Mutating a minibinder against a HicB family protein

The target was a protein of the HicB family toxin-antitoxin system, from Mycobacteriaceae.

Target sequence: MYEFKIEIKREGRWWMVYIPEIDGVTQARRLAEAPTMARDYIALDRGIPVSEITVEIASIRMEEPAFRELLDTARQIKHTRAQAAELERESTQQARDFAHWLVTYGVPVRDIAVLLGISPQRVSQLANS

Starting minibinder: QSSDFEFVFNDKGKLKIMLKHLIRAYNRLAKEIEDDDDDDDDDDAYLDFIYRNIQRVAKALSQ

The predicted pose of the binder on its target:
């Protein structure tokens, strides 16, 4: 299995696909097609079966300076979203534990709702889960 | 910034590989579009783009 790195750049209407290790270049109409186009070119350039070629996308860039590093930005957005989802799960568990505890001491659901800043219906759901 | 095809066109060996690659890509895509019922204007524009690049590479090889 031969592995090559590719660098993808939006140029006008199409994606340019650079293969620095062999000084190669190709293009794709769709970002998802870029690996296939690169593997086909490498197979011809190196005389090896396309089935023995894998590619790694090292970068995806725009011409505009403000959006030059698309991969890093996309990764950061995904990471931030995952952190938010984890905090939501943690907050829900804390609220559930709190509601369970206070119900044991006879605190009405309405008063727990005031304490947590959520609806009494939501507190009832948490206390019964 | 300059077209990356200008860089490739300075090497006859690379031009021959590119020509073969582009012809294969053109033929494969033309068949896919012919077999697909989807009317995508980008597909026709991309086929034209490949065809023009084939012409440019062929001209560079003849010089």
């Amino acid at each position: 299995m031969y592995e090559f790195k590719i660098e993808i750049k939006r140029e006008g209407r199409w994606w340019m696909v650079y293969i620095p290790e062999i000084d190669g270049v190709t293009q794709a109409r769709r970002l998802a097609e870029a690996p296939t186009m690169a593997r086909d070119y490498i197979a011809l350039d190196r005389g090896i079966p396309v089935s023995e070629i894998t590619v790694e996308i090292a970068s995806i860039r725009m011409e505009e300076p403000a959006f030059r590093e698309l991969l890093d930005t996309a990764r950061q957005i995904k990471h931030t979203r995952a952190q938010a989802a984890e905090l939501e799960r943690e907050s829900t568990q804390q609220a559930r534990d709190f509601a369970h505890w206070l119900v044991t001491y006879g605190v009405p659901v309405r008063d727990i709702a005031v304490l947590l800043g959520i609806s009494p219906q939501r507190v009832s759901q948490l206390a019964n889960s | 910034q300059s077209s990356d095809f200008e860089f490739v066109f300075n090497d006859k060996g690379k031009l021959k590989i590119m020509l073969k690659h582009l012809i294969r890509a053109y033929n494969r895509l033309a068949k896919e579009i012919e077999d697909d019922d989807d009317d995508d204007d980008d597909d026709d524009a991309y086929l034209d783009f490949i065809y023009r690049n084939i012409q440019r590479v062929a001209k560079a090889l003849s010089q």

Every binding outcome below was computed from a predicted structure, and nothing was measured.

1. The first candidate carried the binder mutations Phe5Trp/Asp43Glu/Tyr46Val and was expected to be a far weaker binder than the starting design, which remained the running best. Originally, Phe5 lay against target Met16 and Gln27, and Asp43 formed salt bridges with target Arg29 and Arg30. Tyr46 covered target Trp14, Gln27, Ala28 and Arg29, and hydrogen-bonded to the Gln27 backbone. The mutant could not be placed reliably on the target. A small valine probably could not fill the space left by the ring, but any of the three mutations may have contributed.

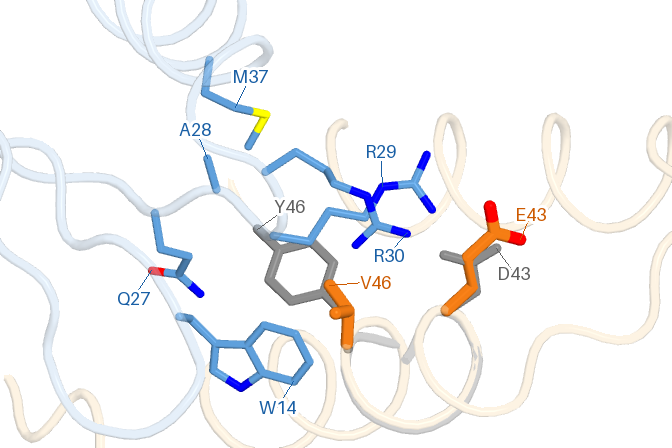
Tyr46Val and Asp43Glu overlaid on the earlier pose, with old side chains gray, new ones orange, and target residues, including Trp14, Gln27, Arg29 and Arg30, blue. The close-ups each come from a single predicted structure, whose polar contacts are dashed; some don't hold up in repeat predictions, and the text doesn't count them.

2. Phe49Leu, in the binder's third helix, left predicted binding about the same and was not kept. Phenylalanine had touched target Trp14 and Gln27, whereas leucine reached only Trp14. In this background, a smaller hydrophobic side chain against the tryptophan was apparently enough.

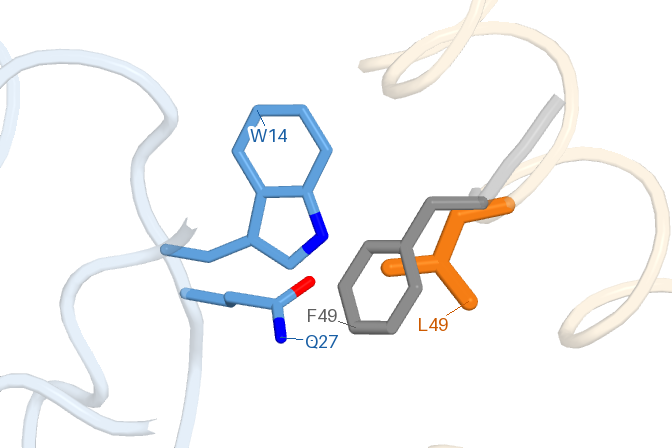
Phe49Leu beside target Trp14 and Gln27.

3. His21Leu, in the second helix, was predicted to destabilize the complex severely and was discarded. The histidine had nestled among target Thr26, Met37, Asp40 and Tyr41, making a hydrogen bond to Thr26. With leucine, no dependable binding arrangement emerged. A leucine side chain is neither flat nor able to hydrogen-bond, so this site probably needed the shape or polarity of the imidazole ring.

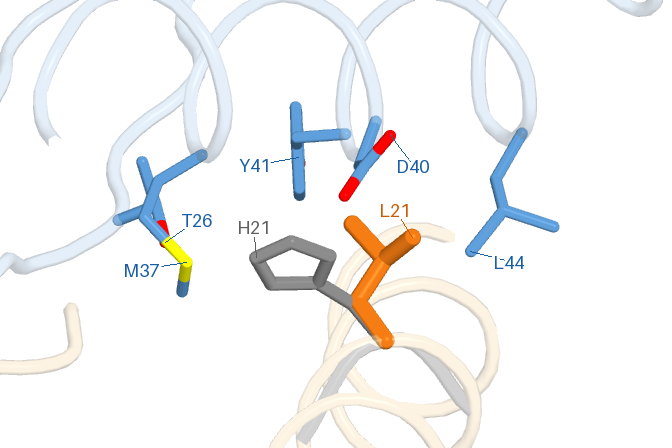
His21Leu overlaid on the earlier pose, among target Thr26, Met37, Asp40, Tyr41 and Leu44.

4. With Ala45Glu in the third helix, the candidate was expected to bind about as well as the running best, which stayed in place. Glutamate preserved alanine's contact with target Trp14 and added a salt bridge to target Arg13. Charged groups must shed some water to pair, a cost that may have cancelled the new attraction.

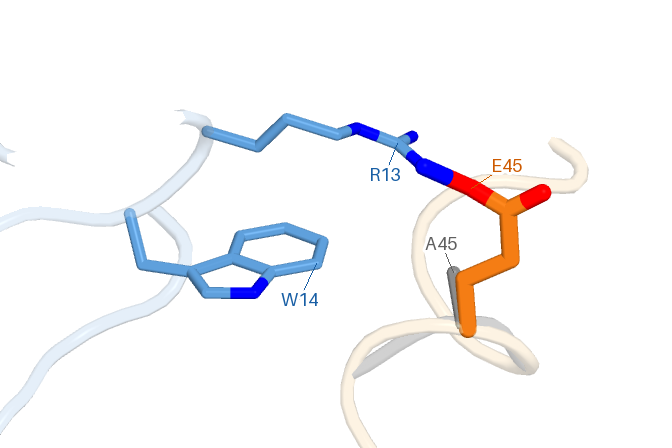
Ala45Glu with target Arg13 and Trp14.

5. Arg52Glu reversed a charge in the third helix and was predicted neither to stabilize nor to destabilize the complex. Neither side chain made a lasting contact with the target, which probably explained why so drastic a chemical change mattered so little. Arginine was retained.

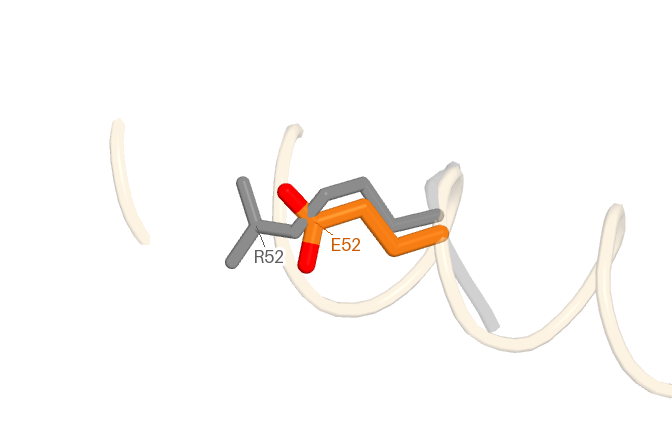
Arg52Glu, with no target residue near enough to be drawn.

6. Leu22Asn, in the second helix, was predicted to stabilize the complex, and this candidate became the running best. Leucine had only grazed target Gln27, whereas asparagine hydrogen-bonded to it. Amide groups can both donate and accept hydrogen bonds, so a better-matched partner for the glutamine was the likely source of the gain. Other contacts shifted too: binder Phe49 reached target Met16, and binder Asp42 replaced Asp43 as the salt-bridge partner of target Arg30.

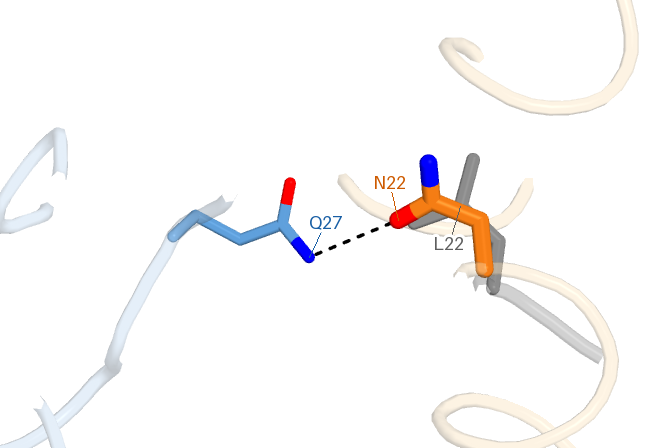
Leu22Asn next to target Gln27.

7. The candidate with Gln1Tyr/Lys14His/Asn22Lys was expected to be a much weaker binder than the running best and was dropped. At the binder's N-terminus, tyrosine brushed target Glu11, much as glutamine had. In the second helix, His14 kept lysine's hydrogen bond to the backbone of target Ile22 but lost the salt bridge to target Asp45, as suits a mostly uncharged side chain. Lys22 still hydrogen-bonded to target Gln27. The lost ion pair and the long, charged residue at position 22 were both plausible causes, but neither was tested alone.

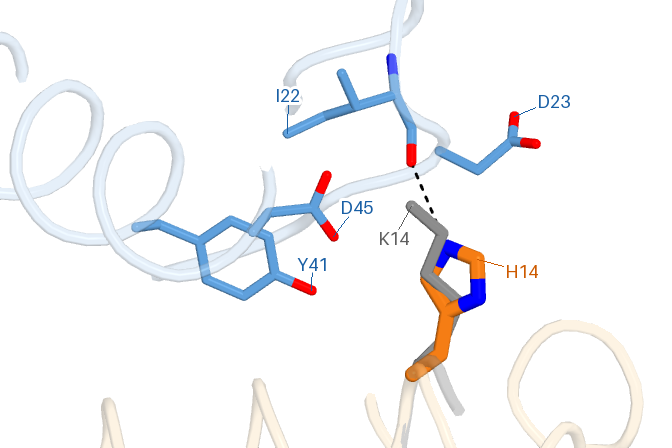
Lys14His with target Ile22, Asp23, Tyr41 and Asp45.

8. Phe5Tyr, in the first helix, made no appreciable difference to predicted stability and was not adopted. In the running best, Phe5 rested on target Val25. Tyrosine kept that contact, reached target Met16 and hydrogen-bonded to target Gln27, while binder Lys14 gained a contact with target Asp23. The richer set of contacts did not explain the flat result.

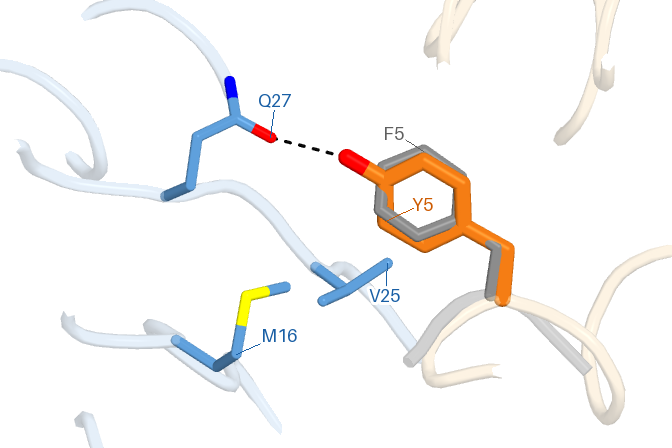
Phe5Tyr near target Met16, Val25 and Gln27.

9. Asp4Thr/Val8Tyr/Ala45Ser gave a candidate expected to be neither stronger nor weaker, so the running best stood. In the first helix, Thr4 removed a negative charge near target Glu11, hydrogen-bonded to target Tyr18 and lay against Tyr18 and Val25. Where Val8 had scarcely reached target Asp23, Tyr8 bonded to its backbone and touched both Asp23 and Val25. Ser45 stayed on target Trp14 and added a hydrogen bond to Arg13. Binder Asp42 lost its bridge to target Arg30. Gains and losses may have balanced, or each may have been small.

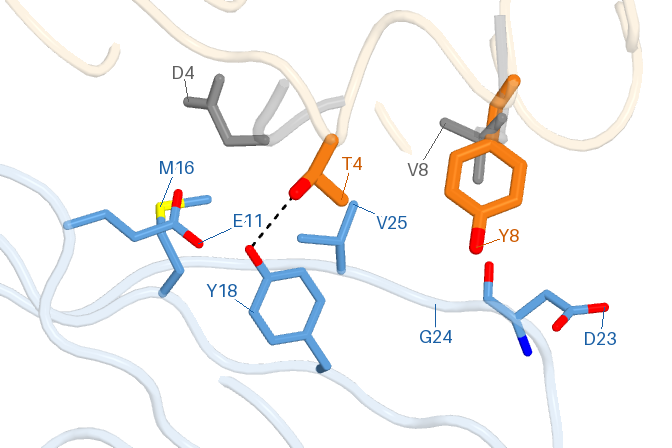
Asp4Thr and Val8Tyr with target residues including Glu11, Tyr18, Asp23 and Val25.

10. Predicted binding was essentially unchanged by Asp40Thr, in the loop before the binder's third helix, and the mutation was left behind. The aspartate had made only glancing contact with target Arg30, and threonine found no consistent partner. The bridge from binder Asp42 to target Arg30 disappeared again, suggesting that it contributed little.

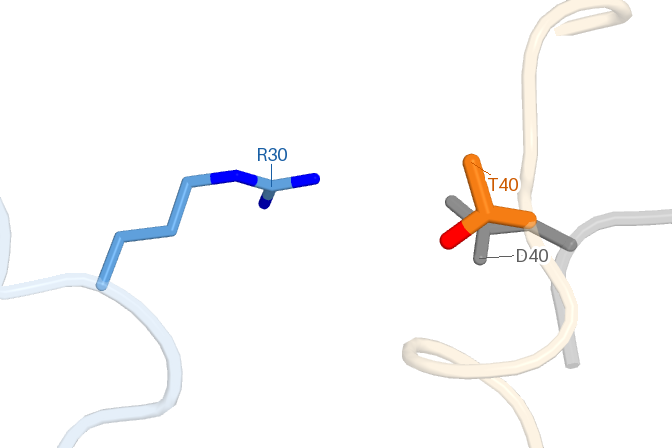
The binder's Asp40Thr beside target Arg30.

11. Phe7Val, in the first helix, was expected to leave binding strength about where it was, and it was not carried forward. The ring had lain against target Tyr18, Asp23 and Val25, while valine made no persistent contact. An aromatic residue can evidently sit at an interface without supplying much of the predicted affinity.

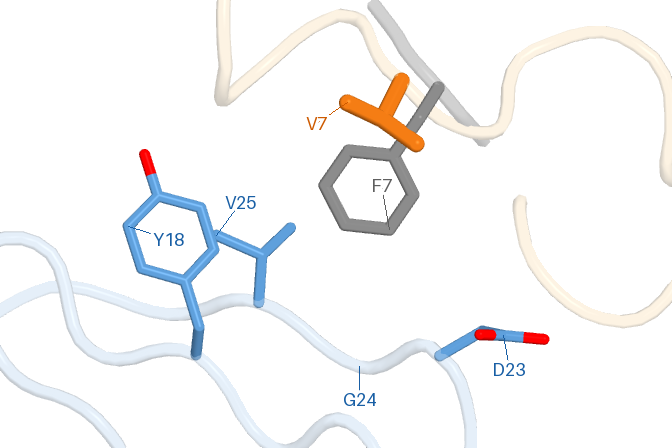
Phe7Val with target Tyr18, Asp23, Gly24 and Val25.

12. Asp42Lys, near the start of the third helix, produced a complex predicted to be about as stable as the running best, which was retained. Aspartate had formed salt bridges with target Arg13 and Arg30 and touched target Trp14. Lysine kept only the tryptophan contact. Tolerance of a reversed charge implied that these ion pairs were dispensable, perhaps because water screened them.

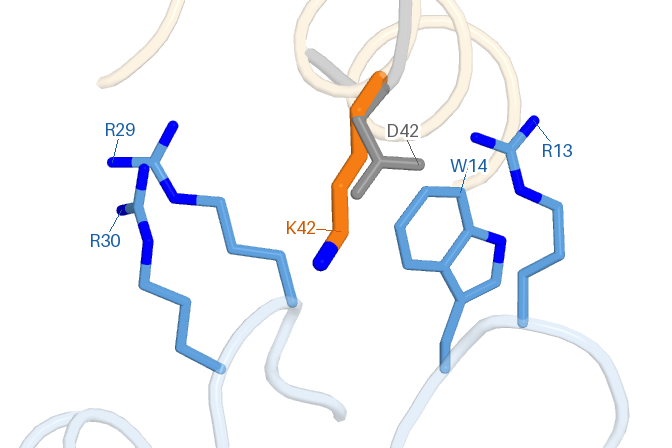
Asp42Lys among target Arg13, Trp14, Arg29 and Arg30.

13. Phe49Leu, now made in the design containing Asn22, was predicted to destabilize the complex and was rejected. Here phenylalanine spanned target Trp14, Met16 and Gln27, and leucine again reached only Trp14. Binder Tyr46 gained a hydrogen bond to the backbone of target Arg29, while binder Asp42 lost its bridge to target Arg30. The same mutation had been neutral in candidate 2, so the ring seemed to matter more once Asn22 also engaged Gln27. Tolerance in one background did not guarantee tolerance in another.

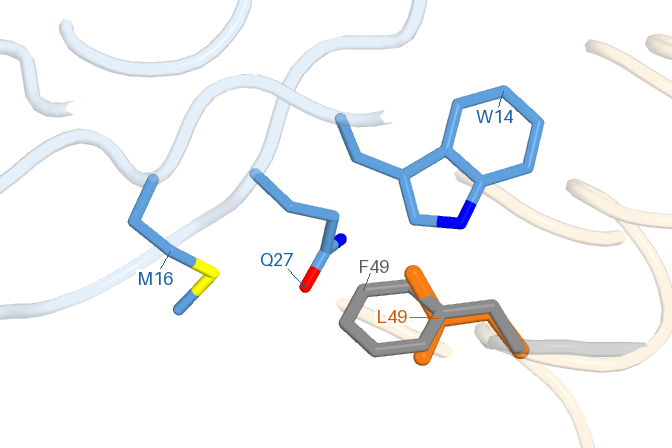
Phe49Leu beside target Trp14, Met16 and Gln27.

14. The candidate bearing Arg24Tyr in the second helix was expected to bind much like the running best and did not replace it. Both side chains leaned on target Leu44, so an aromatic ring and the hydrocarbon stretch of arginine probably served equally well. Binder Asp42 once more let go of target Arg30 without evident cost.

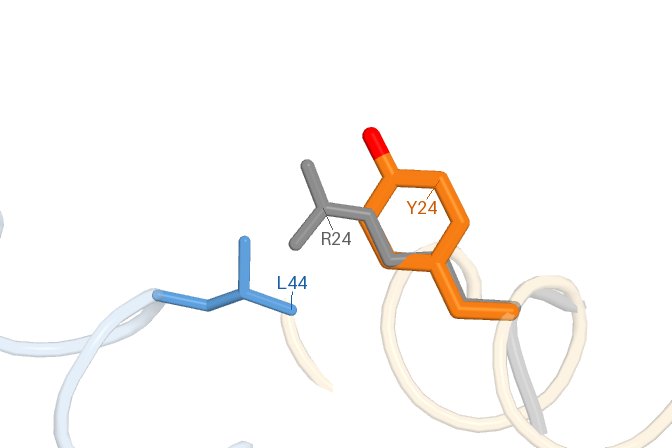
Arg24Tyr next to target Leu44.

15. The candidate with Asp4Ala/Asp39Val/Tyr46Phe was expected to be a stronger binder and became the running best. Ala4 removed the like charge near target Glu11 and settled against target Tyr18 and Val25. Binder loop position 39 had no stable target contact before or after. Phe46 gave up the hydrogen bond to the backbone of target Gln27 but still covered Trp14, Gln27, Ala28 and Arg29, and target Arg30 switched from binder Asp42 back to Asp43. Relief of repulsion may have helped, although Thr4 had offered that in candidate 9 without a net gain. No single mutation could be credited.

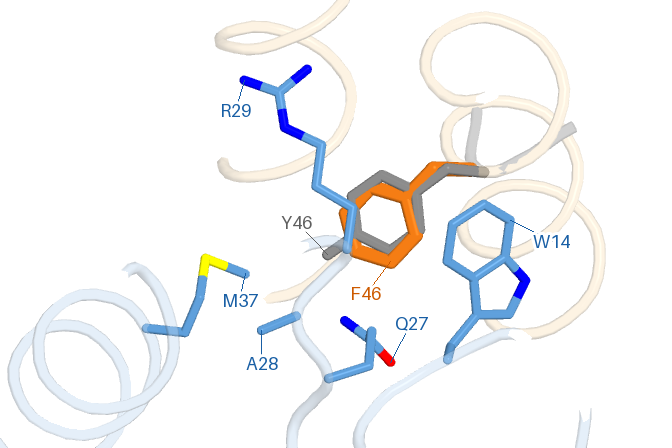
Tyr46Phe with target Trp14, Gln27, Ala28, Arg29 and Met37.

16. Glu6Arg/Val8Leu/Asp41Glu had little effect on the predicted stability of the new running best, and none of the three was kept. In the first helix, position 6 had no regular partner with either charge, while Leu8 made fuller contact with target Asp23 than valine had. In the third helix, either acid at position 41 only skimmed target Arg13. All three positions appeared peripheral.

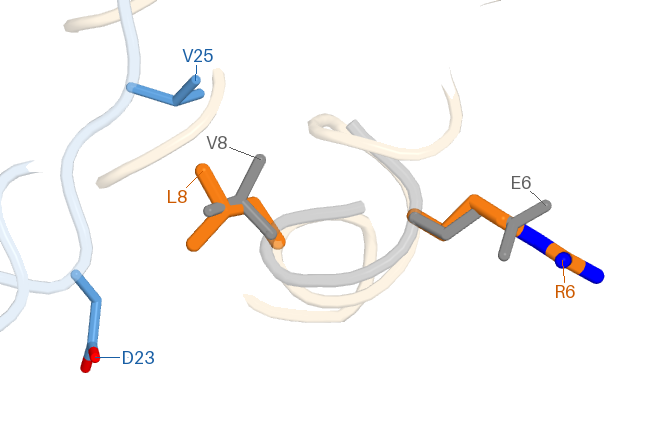
Val8Leu and Glu6Arg with target Asp23 and Val25.

17. With Lys12Pro/Asp41Glu/Phe49Tyr, expected binding stayed level and the running best was unchanged. Neither lysine nor proline at binder position 12 engaged the target. Proline often disrupts helices, but was perhaps tolerated because it lay near the beginning of the second one. Glu41 remained at the fringe of target Arg13, and Tyr49 held on to target Trp14 and Gln27 while losing Met16.

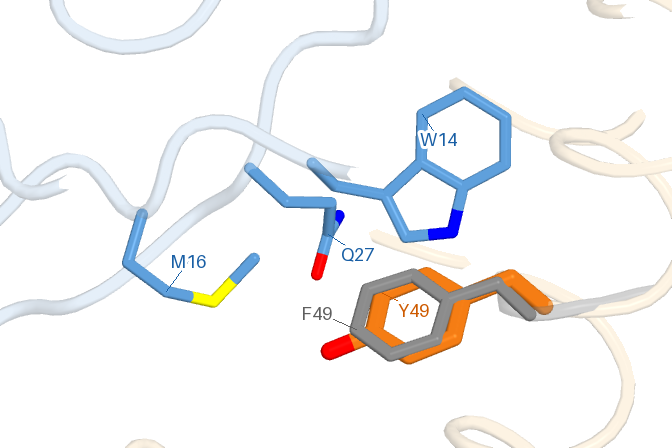
Phe49Tyr near target Trp14, Met16 and Gln27.

18. Asn53Leu, in the third helix, was predicted to destabilize the complex greatly and was set aside. Asparagine had hydrogen-bonded to target Gln27, and the leucine variant had no trustworthy modelled position on the target. The two side chains are similar in size, so loss of the amide was the likely cause. This mirrored candidate 6: at both binder positions, asparagine was favored over leucine beside Gln27.

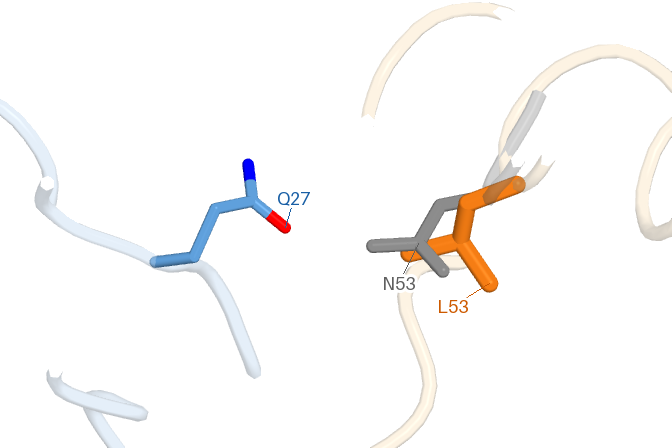
Asn53Leu overlaid on the earlier pose, beside target Gln27.

19. Phe49Tyr on its own was expected to give an equally good binder, and phenylalanine stayed. Tyrosine again contacted target Trp14 and Gln27 but not Met16. Losing Met16 was therefore unlikely to be the whole reason for leucine's penalty in candidate 13. With Asn22 present, what seemed to count was an aromatic ring reaching both Trp14 and Gln27.

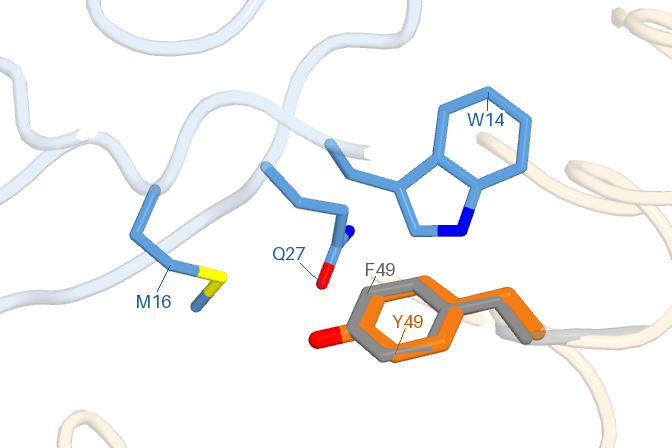
Phe49Tyr with target Trp14, Met16 and Gln27.

The best design overall was candidate 15, which carried Asp4Ala/Leu22Asn/Asp39Val/Tyr46Phe and was expected to be a stronger binder than the starting design.

Final minibinder: QSSAFEFVFNDKGKLKIMLKHNIRAYNRLAKEIEDDDDVDDDDDAFLDFIYRNIQRVAKALSQ

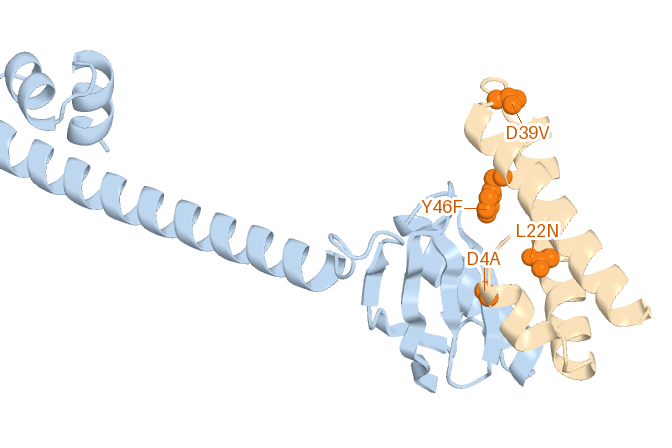
The whole final complex, with the target pale blue, the binder pale orange and the side chains that differ from the start as orange spheres.

Against this target, the predictions favored a few well-placed polar side chains: binder His21 bonded to target Thr26, and binder Asn22 and Asn53 bonded to target Gln27. Leucine was the poorer choice at all three. They also favored aromatic rings over target Trp14 and Gln27. Phenylalanine or tyrosine served at binder position 49, and position 46 could do without its hydroxyl. On less direct evidence, from combined mutations, they favored keeping binder Lys14 paired with target Asp45 and placing a small, uncharged residue at binder position 4. Binder Ile17 and Met18 supplied hydrophobic contact around target Tyr41 but were never varied.

The changes to avoid were removing those polar anchors, shrinking the ring at binder position 49 once Asn22 was present, and probably shrinking the one at 46. Extra contacts from binder positions 5 and 8, and salt bridges from positions 42 and 45, brought little predicted benefit.